# Designing a minibinder for a cyanobacterial AIG2-like protein

Target sequence: MYRKLFSLPESGDKCHVFVYGTLKPEESNFEQYCANEIIAMQPAIAYGELFVLPMGYPAIVIDGGVQSAVYGYLFTFASDDILEALDELEEYQCDRAASENLYNRQQIEVFDYDKQTLGLAWIYCMDSTQVINLGGISQPSGIWTKD

Starting binder: PTEEAYRRAERLFAEHPEMGRKADELADRYMRTGDMIAMSSELRKFAREDLGSTQELISKYEVAFYIKVQLRKREAQ

Co-folded model of the target and the binder:
Amino acid sequence: MYRKLFSLPESGDKCHVFVYGTLKPEESNFEQYCANEIIAMQPAIAYGELFVLPMGYPAIVIDGGVQSAVYGYLFTFASDDILEALDELEEYQCDRAASENLYNRQQIEVFDYDKQTLGLAWIYCMDSTQVINLGGISQPSGIWTKD
Amino acid sequence: PTEEAYRRAERLFAEHPEMGRKADELADRYMRTGDMIAMSSELRKFAREDLGSTQELISKYEVAFYIKVQLRKREAQ
Repeated sequence: MYRKLFSLPESGDKCHVFVYGTLKPEESNFEQYCANEIIAMQPAIAYGELFVLPMGYPAIVIDGGVQSAVYGYLFTFASDDILEALDELEEYQCDRAASENLYNRQQIEVFDYDKQTLGLAWIYCMDSTQVINLGGISQPSGIWTKD
Repeated sequence: PTEEAYRRAERLFAEHPEMGRKADELADRYMRTGDMIAMSSELRKFAREDLGSTQELISKYEVAFYIKVQLRKREAQ
């Protein structure tokens, strides 16, 4: 029987993350978490509803029924090793209930500015109950920046 | 914030005095540093790790903390 040359799922498979908040270039977490780790980045759009939280950080709701353009960046990393650090920053743990996390991550389709798919990327999002509990305010522009 | 929001925040911290004391400490540090993201993160860590709070309760603490900071900012005018 012919061995698939192969390969195990490649542990070095690229990892794509859509960022729309503090991880964006020129935002507070970019230098520490992303600047030395990304191998590519481009402007991108994800669809959902963007909120600003009074404490000064944003959240996207994916499953809340509103599908508006949220503007950010698609980052490419060499592997999914980056997710350990990003999960810690976003206070996500896969082994507890989603309601106990600050953010949860999921795969979502992302698009370029011509609305062509760029494929799937990880996104850190909140459910609408959590956004309500944090006093979130809708940001219809779909753009978040610090001040 | 509304007067009702201030009353809710005050009541929440009165019901949870350890959290209230920590929120006062962090609000004082915010007034020196201006770093709300860092102070919010420390508040969430304390509530989860030291007090064992649920995320729902932690979210209420965060809103109340923001309100406490707004009061301090107003009083510093």

The target is a gamma-glutamylcyclotransferase AIG2-like domain-containing protein from Cyanophyceae, or possibly one domain of it. The site combines the nonpolar surfaces of target Pro54, Met55, Tyr57, Leu102 and Leu134 with the charges of Glu91, Arg96 and Glu100. The 77-residue binder faces it with helices 3 and 4.

All structures and changes in binding here are computed, not measured. Each variant edits the current lead, meaning the best binder so far, and is compared with it.

## Helix 3 and its neighbors

R44I+R48K+E56N changes two interface arginines. Binder Arg44 forms a salt bridge with target Glu91 and lies against Leu102, while binder Arg48 sits beside target Arg96 and hydrogen-bonds to the Glu100 backbone. Binder Glu56 grazes target Asn133. The variant ranks far lower and cannot be placed reliably on the target. Isoleucine cannot keep the salt bridge, which may contribute.

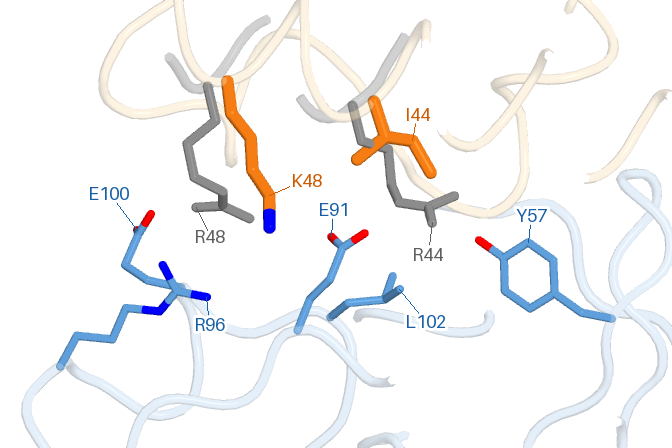
R48K and R44I, overlaid on the earlier pose, with old side chains gray, new ones orange, and target Glu91, Arg96, Glu100 and Leu102 blue. Here and below, any dashes link polar atoms that lie close in one sampled model; the text follows the consensus of the predictions, so the two can differ.

In S40A+K45R, the old Ser40 brushes target Met55, and Lys45 has no lasting partner. The pair is computed to be strongly favorable and becomes the current lead. Ala40 still only brushes Met55, and Arg45 finds no stable contact, so their contacts do not explain the gain. Alanine may stabilize the helix.

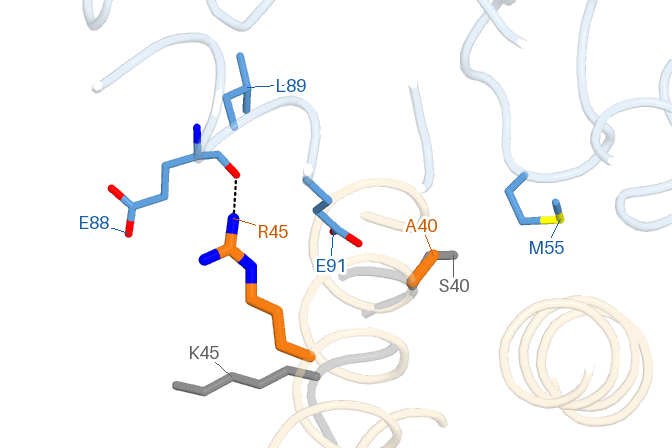
S40A and K45R with target Met55, Glu88, Leu89 and Glu91.

I37V+R44I+Q55K spans both helices. In the current lead, Ile37 rests on target Gly56 and Tyr57, Arg44 also hydrogen-bonds to that tyrosine, and Gln55 meets target Glu100 and Asn101. This variant is expected to be a much weaker binder, with no dependable placement. The recurrence of R44I suggests, without proving, that the arginine matters.

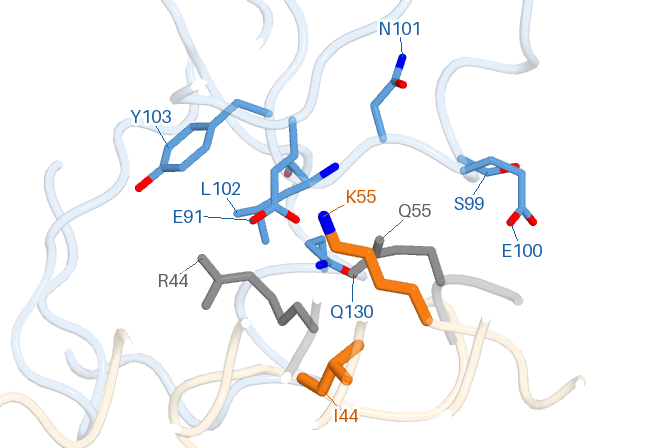
Q55K and R44I on the earlier pose, near target Glu91, Glu100, Asn101 and Leu102.

I37V+A40I shortens the side chain over target Gly56 and Tyr57 and enlarges the one beside Met55. It ranks far lower, and its binding mode is uncertain. A bulky, beta-branched residue may fit poorly at binder position 40.

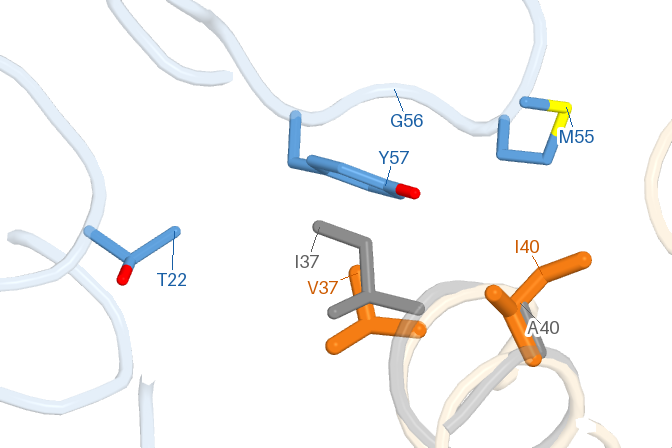
I37V and A40I on the earlier pose, with target Met55, Gly56 and Tyr57.

## Helix 4 and target Leu134

A40I+S59Q+V63R combines the same edit near target Met55 with changes on helix 4. Binder Ser59 hydrogen-bonds to target Gln130 and touches Asn133 and Leu134, and binder Val63 also leans on Leu134. The combination is computed to be strongly unfavorable, and no clear complex emerges. The larger side chains could crowd the interface.

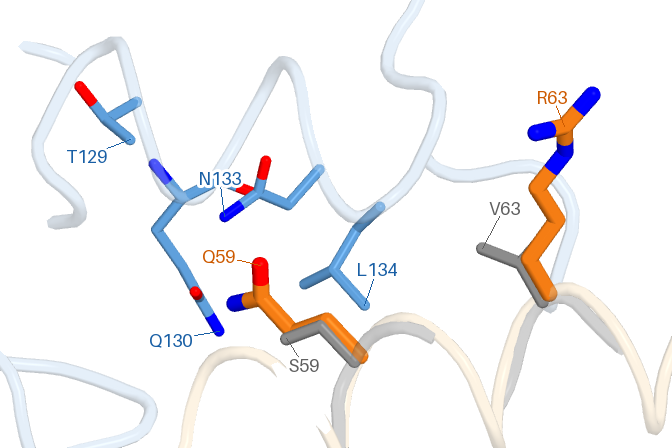
S59Q and V63R on the earlier pose, facing target Gln130, Asn133 and Leu134.

E62L+V63A replaces Glu62, which hydrogen-bonds to target Tyr57 and contacts Met55 and Leu134, and trims the valine against Leu134. The variant ranks far lower, without a trustworthy pose. Leucine cannot accept the tyrosine's hydrogen bond and alanine covers less surface, so either edit could be responsible.

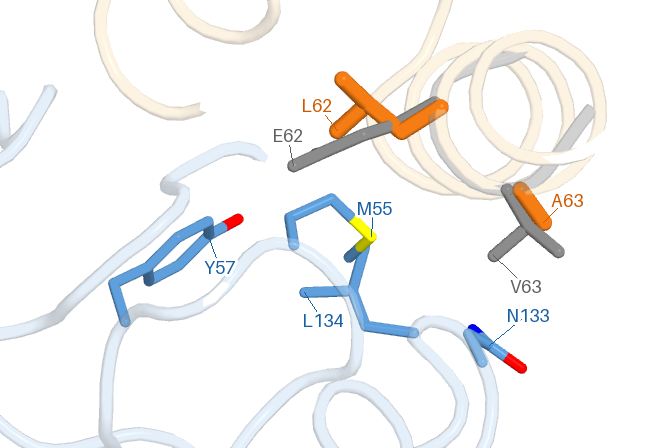
E62L and V63A on the earlier pose, with target Met55, Tyr57 and Leu134.

## Around target Glu91 and Glu100

R44Q+R45L+R48N removes the binder arginines that meet target Glu91 and Glu100, along with the unpartnered Arg45. Much weaker binding is expected, and the binder's position is unresolved. Losing so much positive charge probably suits this largely acidic patch poorly.

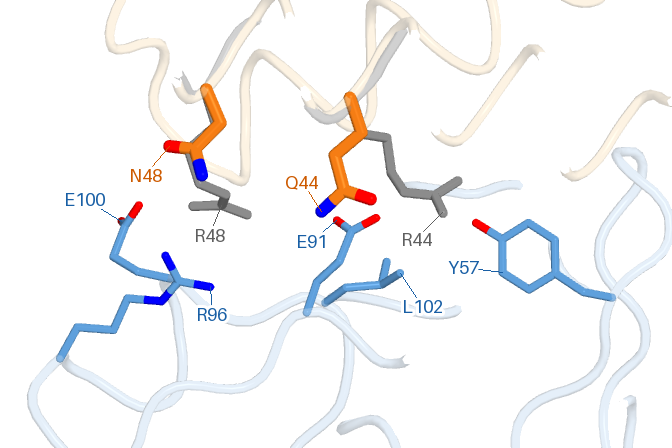
R44Q and R48N on the earlier pose, near target Glu91, Arg96 and Glu100.

R44S+T54A+Q55A shrinks the partner of target Glu91, the loop threonine that skims Glu100, and the glutamine against Glu100 and Asn101. These edits are computed to be strongly unfavorable and leave the pose in doubt. Serine can hydrogen-bond, but it likely lacks the reach needed here.

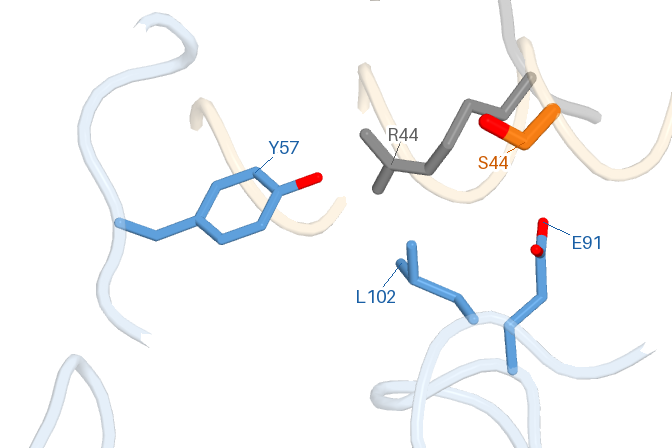
R44S with target Tyr57, Glu91 and Leu102.

S41T+R48Y alters Ser41, in slight contact with target Glu91, and Arg48, which reaches the target's Glu100 backbone. It ranks far lower, with no reliable placement. Removing the like charge beside target Arg96 might seem helpful, but the arginine's hydrogen bond may be worth more than that relief.

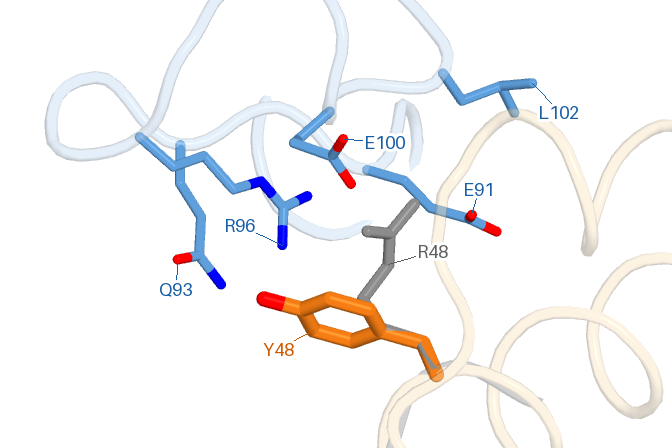
R48Y on the earlier pose, beside target Glu91, Arg96 and Glu100.

## Across the two-helix face

A40G+R44V+S59G cuts back side chains facing target Met55, Glu91 and Gln130, respectively. The result is expected to be a much weaker binder, and no convincing pose is found. Beyond the missing salt bridge, the flexible glycines may destabilize both helices.

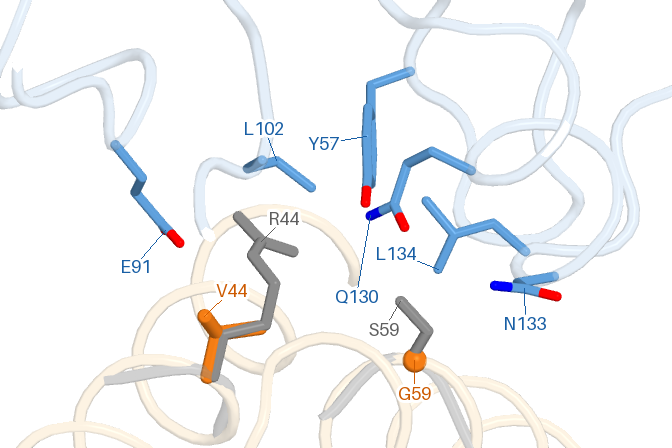
S59G and R44V on the earlier pose, with target Tyr57, Glu91, Gln130 and Leu134.

M36I+I37M exchanges binder neighbors that rest on target Met55 and on Gly56 and Tyr57, respectively. It ranks lower. Ile36 keeps the Met55 contact, while Met37 touches target Thr22 and Tyr57 but leaves Gly56. Binder Arg48 gains a salt bridge to target Glu100, and binder Phe65 reaches Met55, yet these do not compensate. Both positions remain hydrophobic, so shape probably matters too.

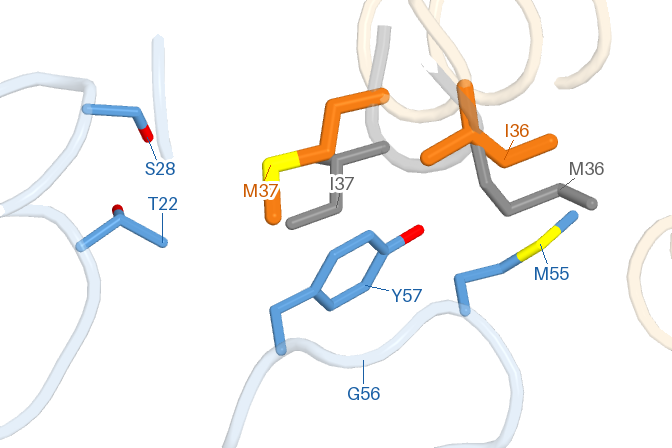
I37M and M36I with target Thr22, Met55, Gly56 and Tyr57.

R44D+T54W reverses the charge facing target Glu91 and enlarges the loop residue that skims Glu100. The pair is computed to be strongly unfavorable, with an uncertain binding mode. Aspartate would likely repel Glu91, although variants with neutral replacements also fare badly, pointing to loss of the arginine itself.

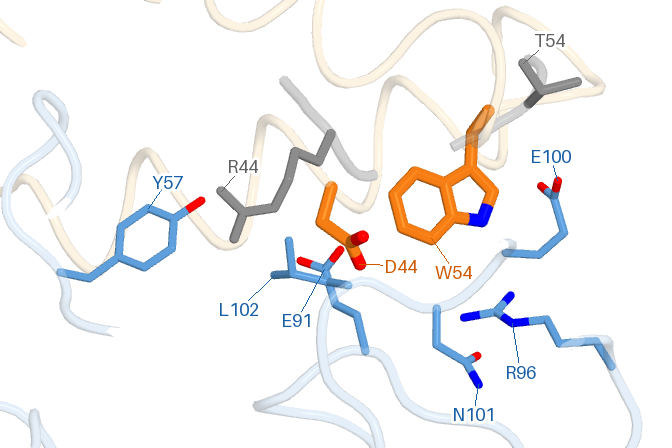
R44D and T54W on the earlier pose, near target Tyr57, Glu91 and Glu100.

In A5E+E49R+S59V, neither Ala5 nor Glu49 has a steady target partner, while Ser59 hydrogen-bonds to target Gln130. The variant ranks higher and becomes the current lead. Val59 gives up that bond but nestles against target Gln130, Asn133 and Leu134, while Glu5 and Arg49 remain unpartnered. Elsewhere, binder Ala40 settles onto target Met55, binder Arg48 forms a salt bridge with target Glu100, and binder Gln55 hydrogen-bonds to Gln130. Better nonpolar packing is a plausible cause, as is more positive charge near the acidic patch, but the edits are not tested separately.

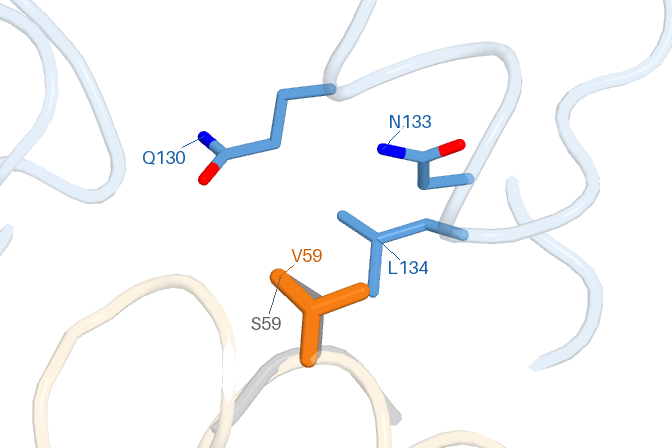
S59V with target Gln130, Asn133 and Leu134.

## The flanks of the interface

S53A+L57E changes a loop serine and a helix 4 leucine, neither in sustained contact with the target. It is expected to be a stronger binder and is carried forward as the current lead. The new residues also stay clear of the target, although binder Arg45 gains a salt bridge to target Glu88. Any effect is presumably indirect.

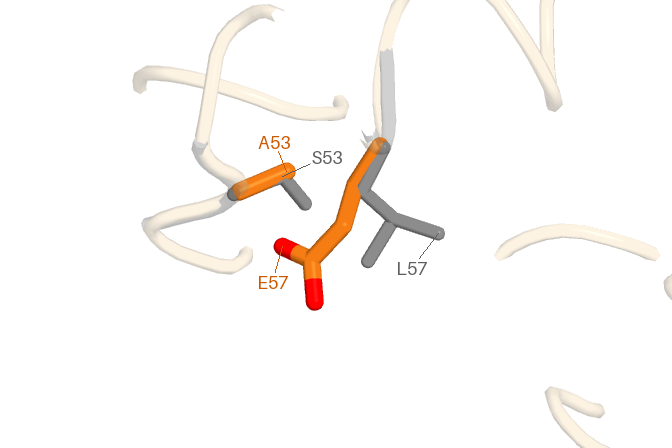
S53A and L57E, with no target residue close enough to draw.

S41Y+R48K enlarges the serine near target Glu91 and replaces the arginine that now holds Glu100 by both backbone and side chain. The variant ranks far lower. Tyr41 only grazes target Leu89, and Lys48 pairs with Glu91 instead of Glu100. Binder Arg44 loses its hydrogen bond to target Tyr57, and binder Arg45 its bonds to target Glu88. New contacts with target Met55, Trp144 and Lys146 do not make up for this. Positive charge alone may be insufficient at position 48, though the tyrosine could also drive the rearrangement.

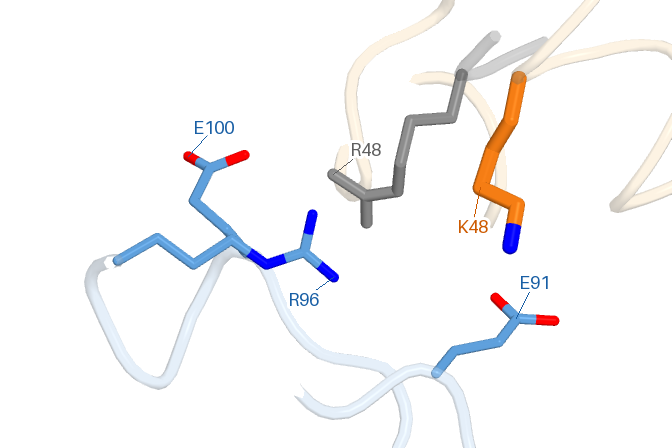
R48K with target Glu91, Arg96 and Glu100.

I37V+V63R trims the isoleucine on target Gly56 and Tyr57 and replaces the valine on Leu134. The pair is computed to be unfavorable. Val37 retains both contacts, whereas Arg63 only skims target Pro54, Asn133, Leu134 and Gly135. Lost hydrophobic packing at position 63 seems the likelier cause.

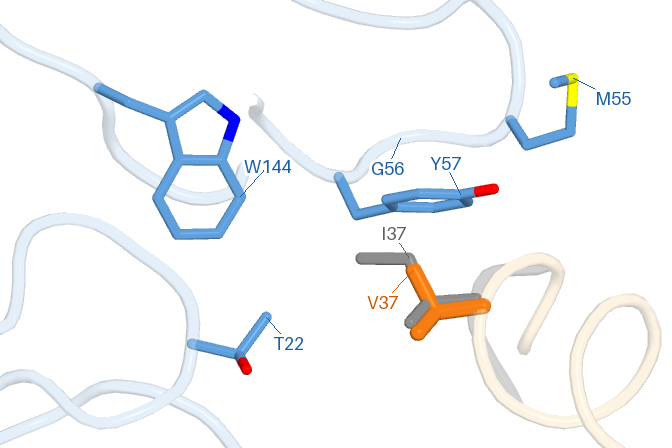
I37V with target Met55, Gly56 and Tyr57.

## What this target wants from a binder

The best design carries A5E+S40A+K45R+E49R+S53A+L57E+S59V. It ranks far higher than the start, and its interface is predicted with confidence.

Final binder: PTEEEYRRAERLFAEHPEMGRKADELADRYMRTGDMIAMASELRRFARRDLGATQEEIVKYEVAFYIKVQLRKREAQ

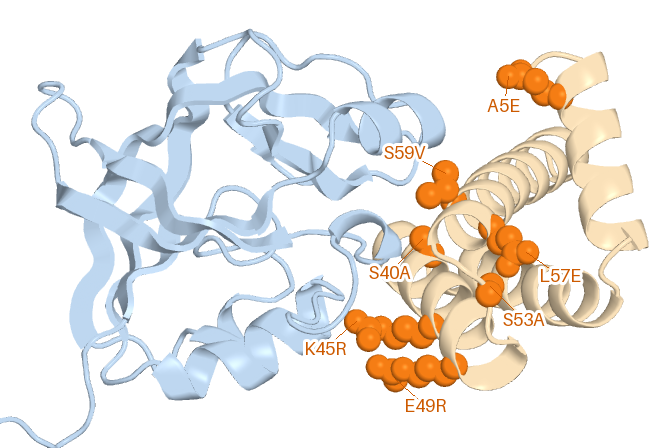
The final complex, with the target pale blue, the binder pale orange, and side chains that differ from the start as orange spheres.

The predictions favor arginines along helix 3, facing the target's acidic patch. Binder Arg44 joins target Glu91, Tyr57 and Leu102, and binder Arg48 holds target Glu100. Arginine offers reach, charge and hydrogen-bond donors together, and every variant replacing either one ranks far lower, though always alongside other edits. In the final model, binder Arg45 and Arg49 also pair with target Glu88, and Arg45 with Glu91.

On the nonpolar surface, the models favor a close fit. Binder Met36, a small Ala40 and Tyr66 surround target Met55, binder Ile37 covers target Gly56 and Tyr57, and compact valines at binder positions 59 and 63 meet target Leu134. Binder Glu62 and Gln55 add hydrogen bonds to target Tyr57 and Gln130, respectively.

With the caution that edits come in groups, the predictions argue against replacing the binder's Arg44, Arg48, Gln55 or Glu62, adding bulk at 40 or 41, swapping 36 and 37, placing alanine or arginine at 63, or putting glycine in the interface helices.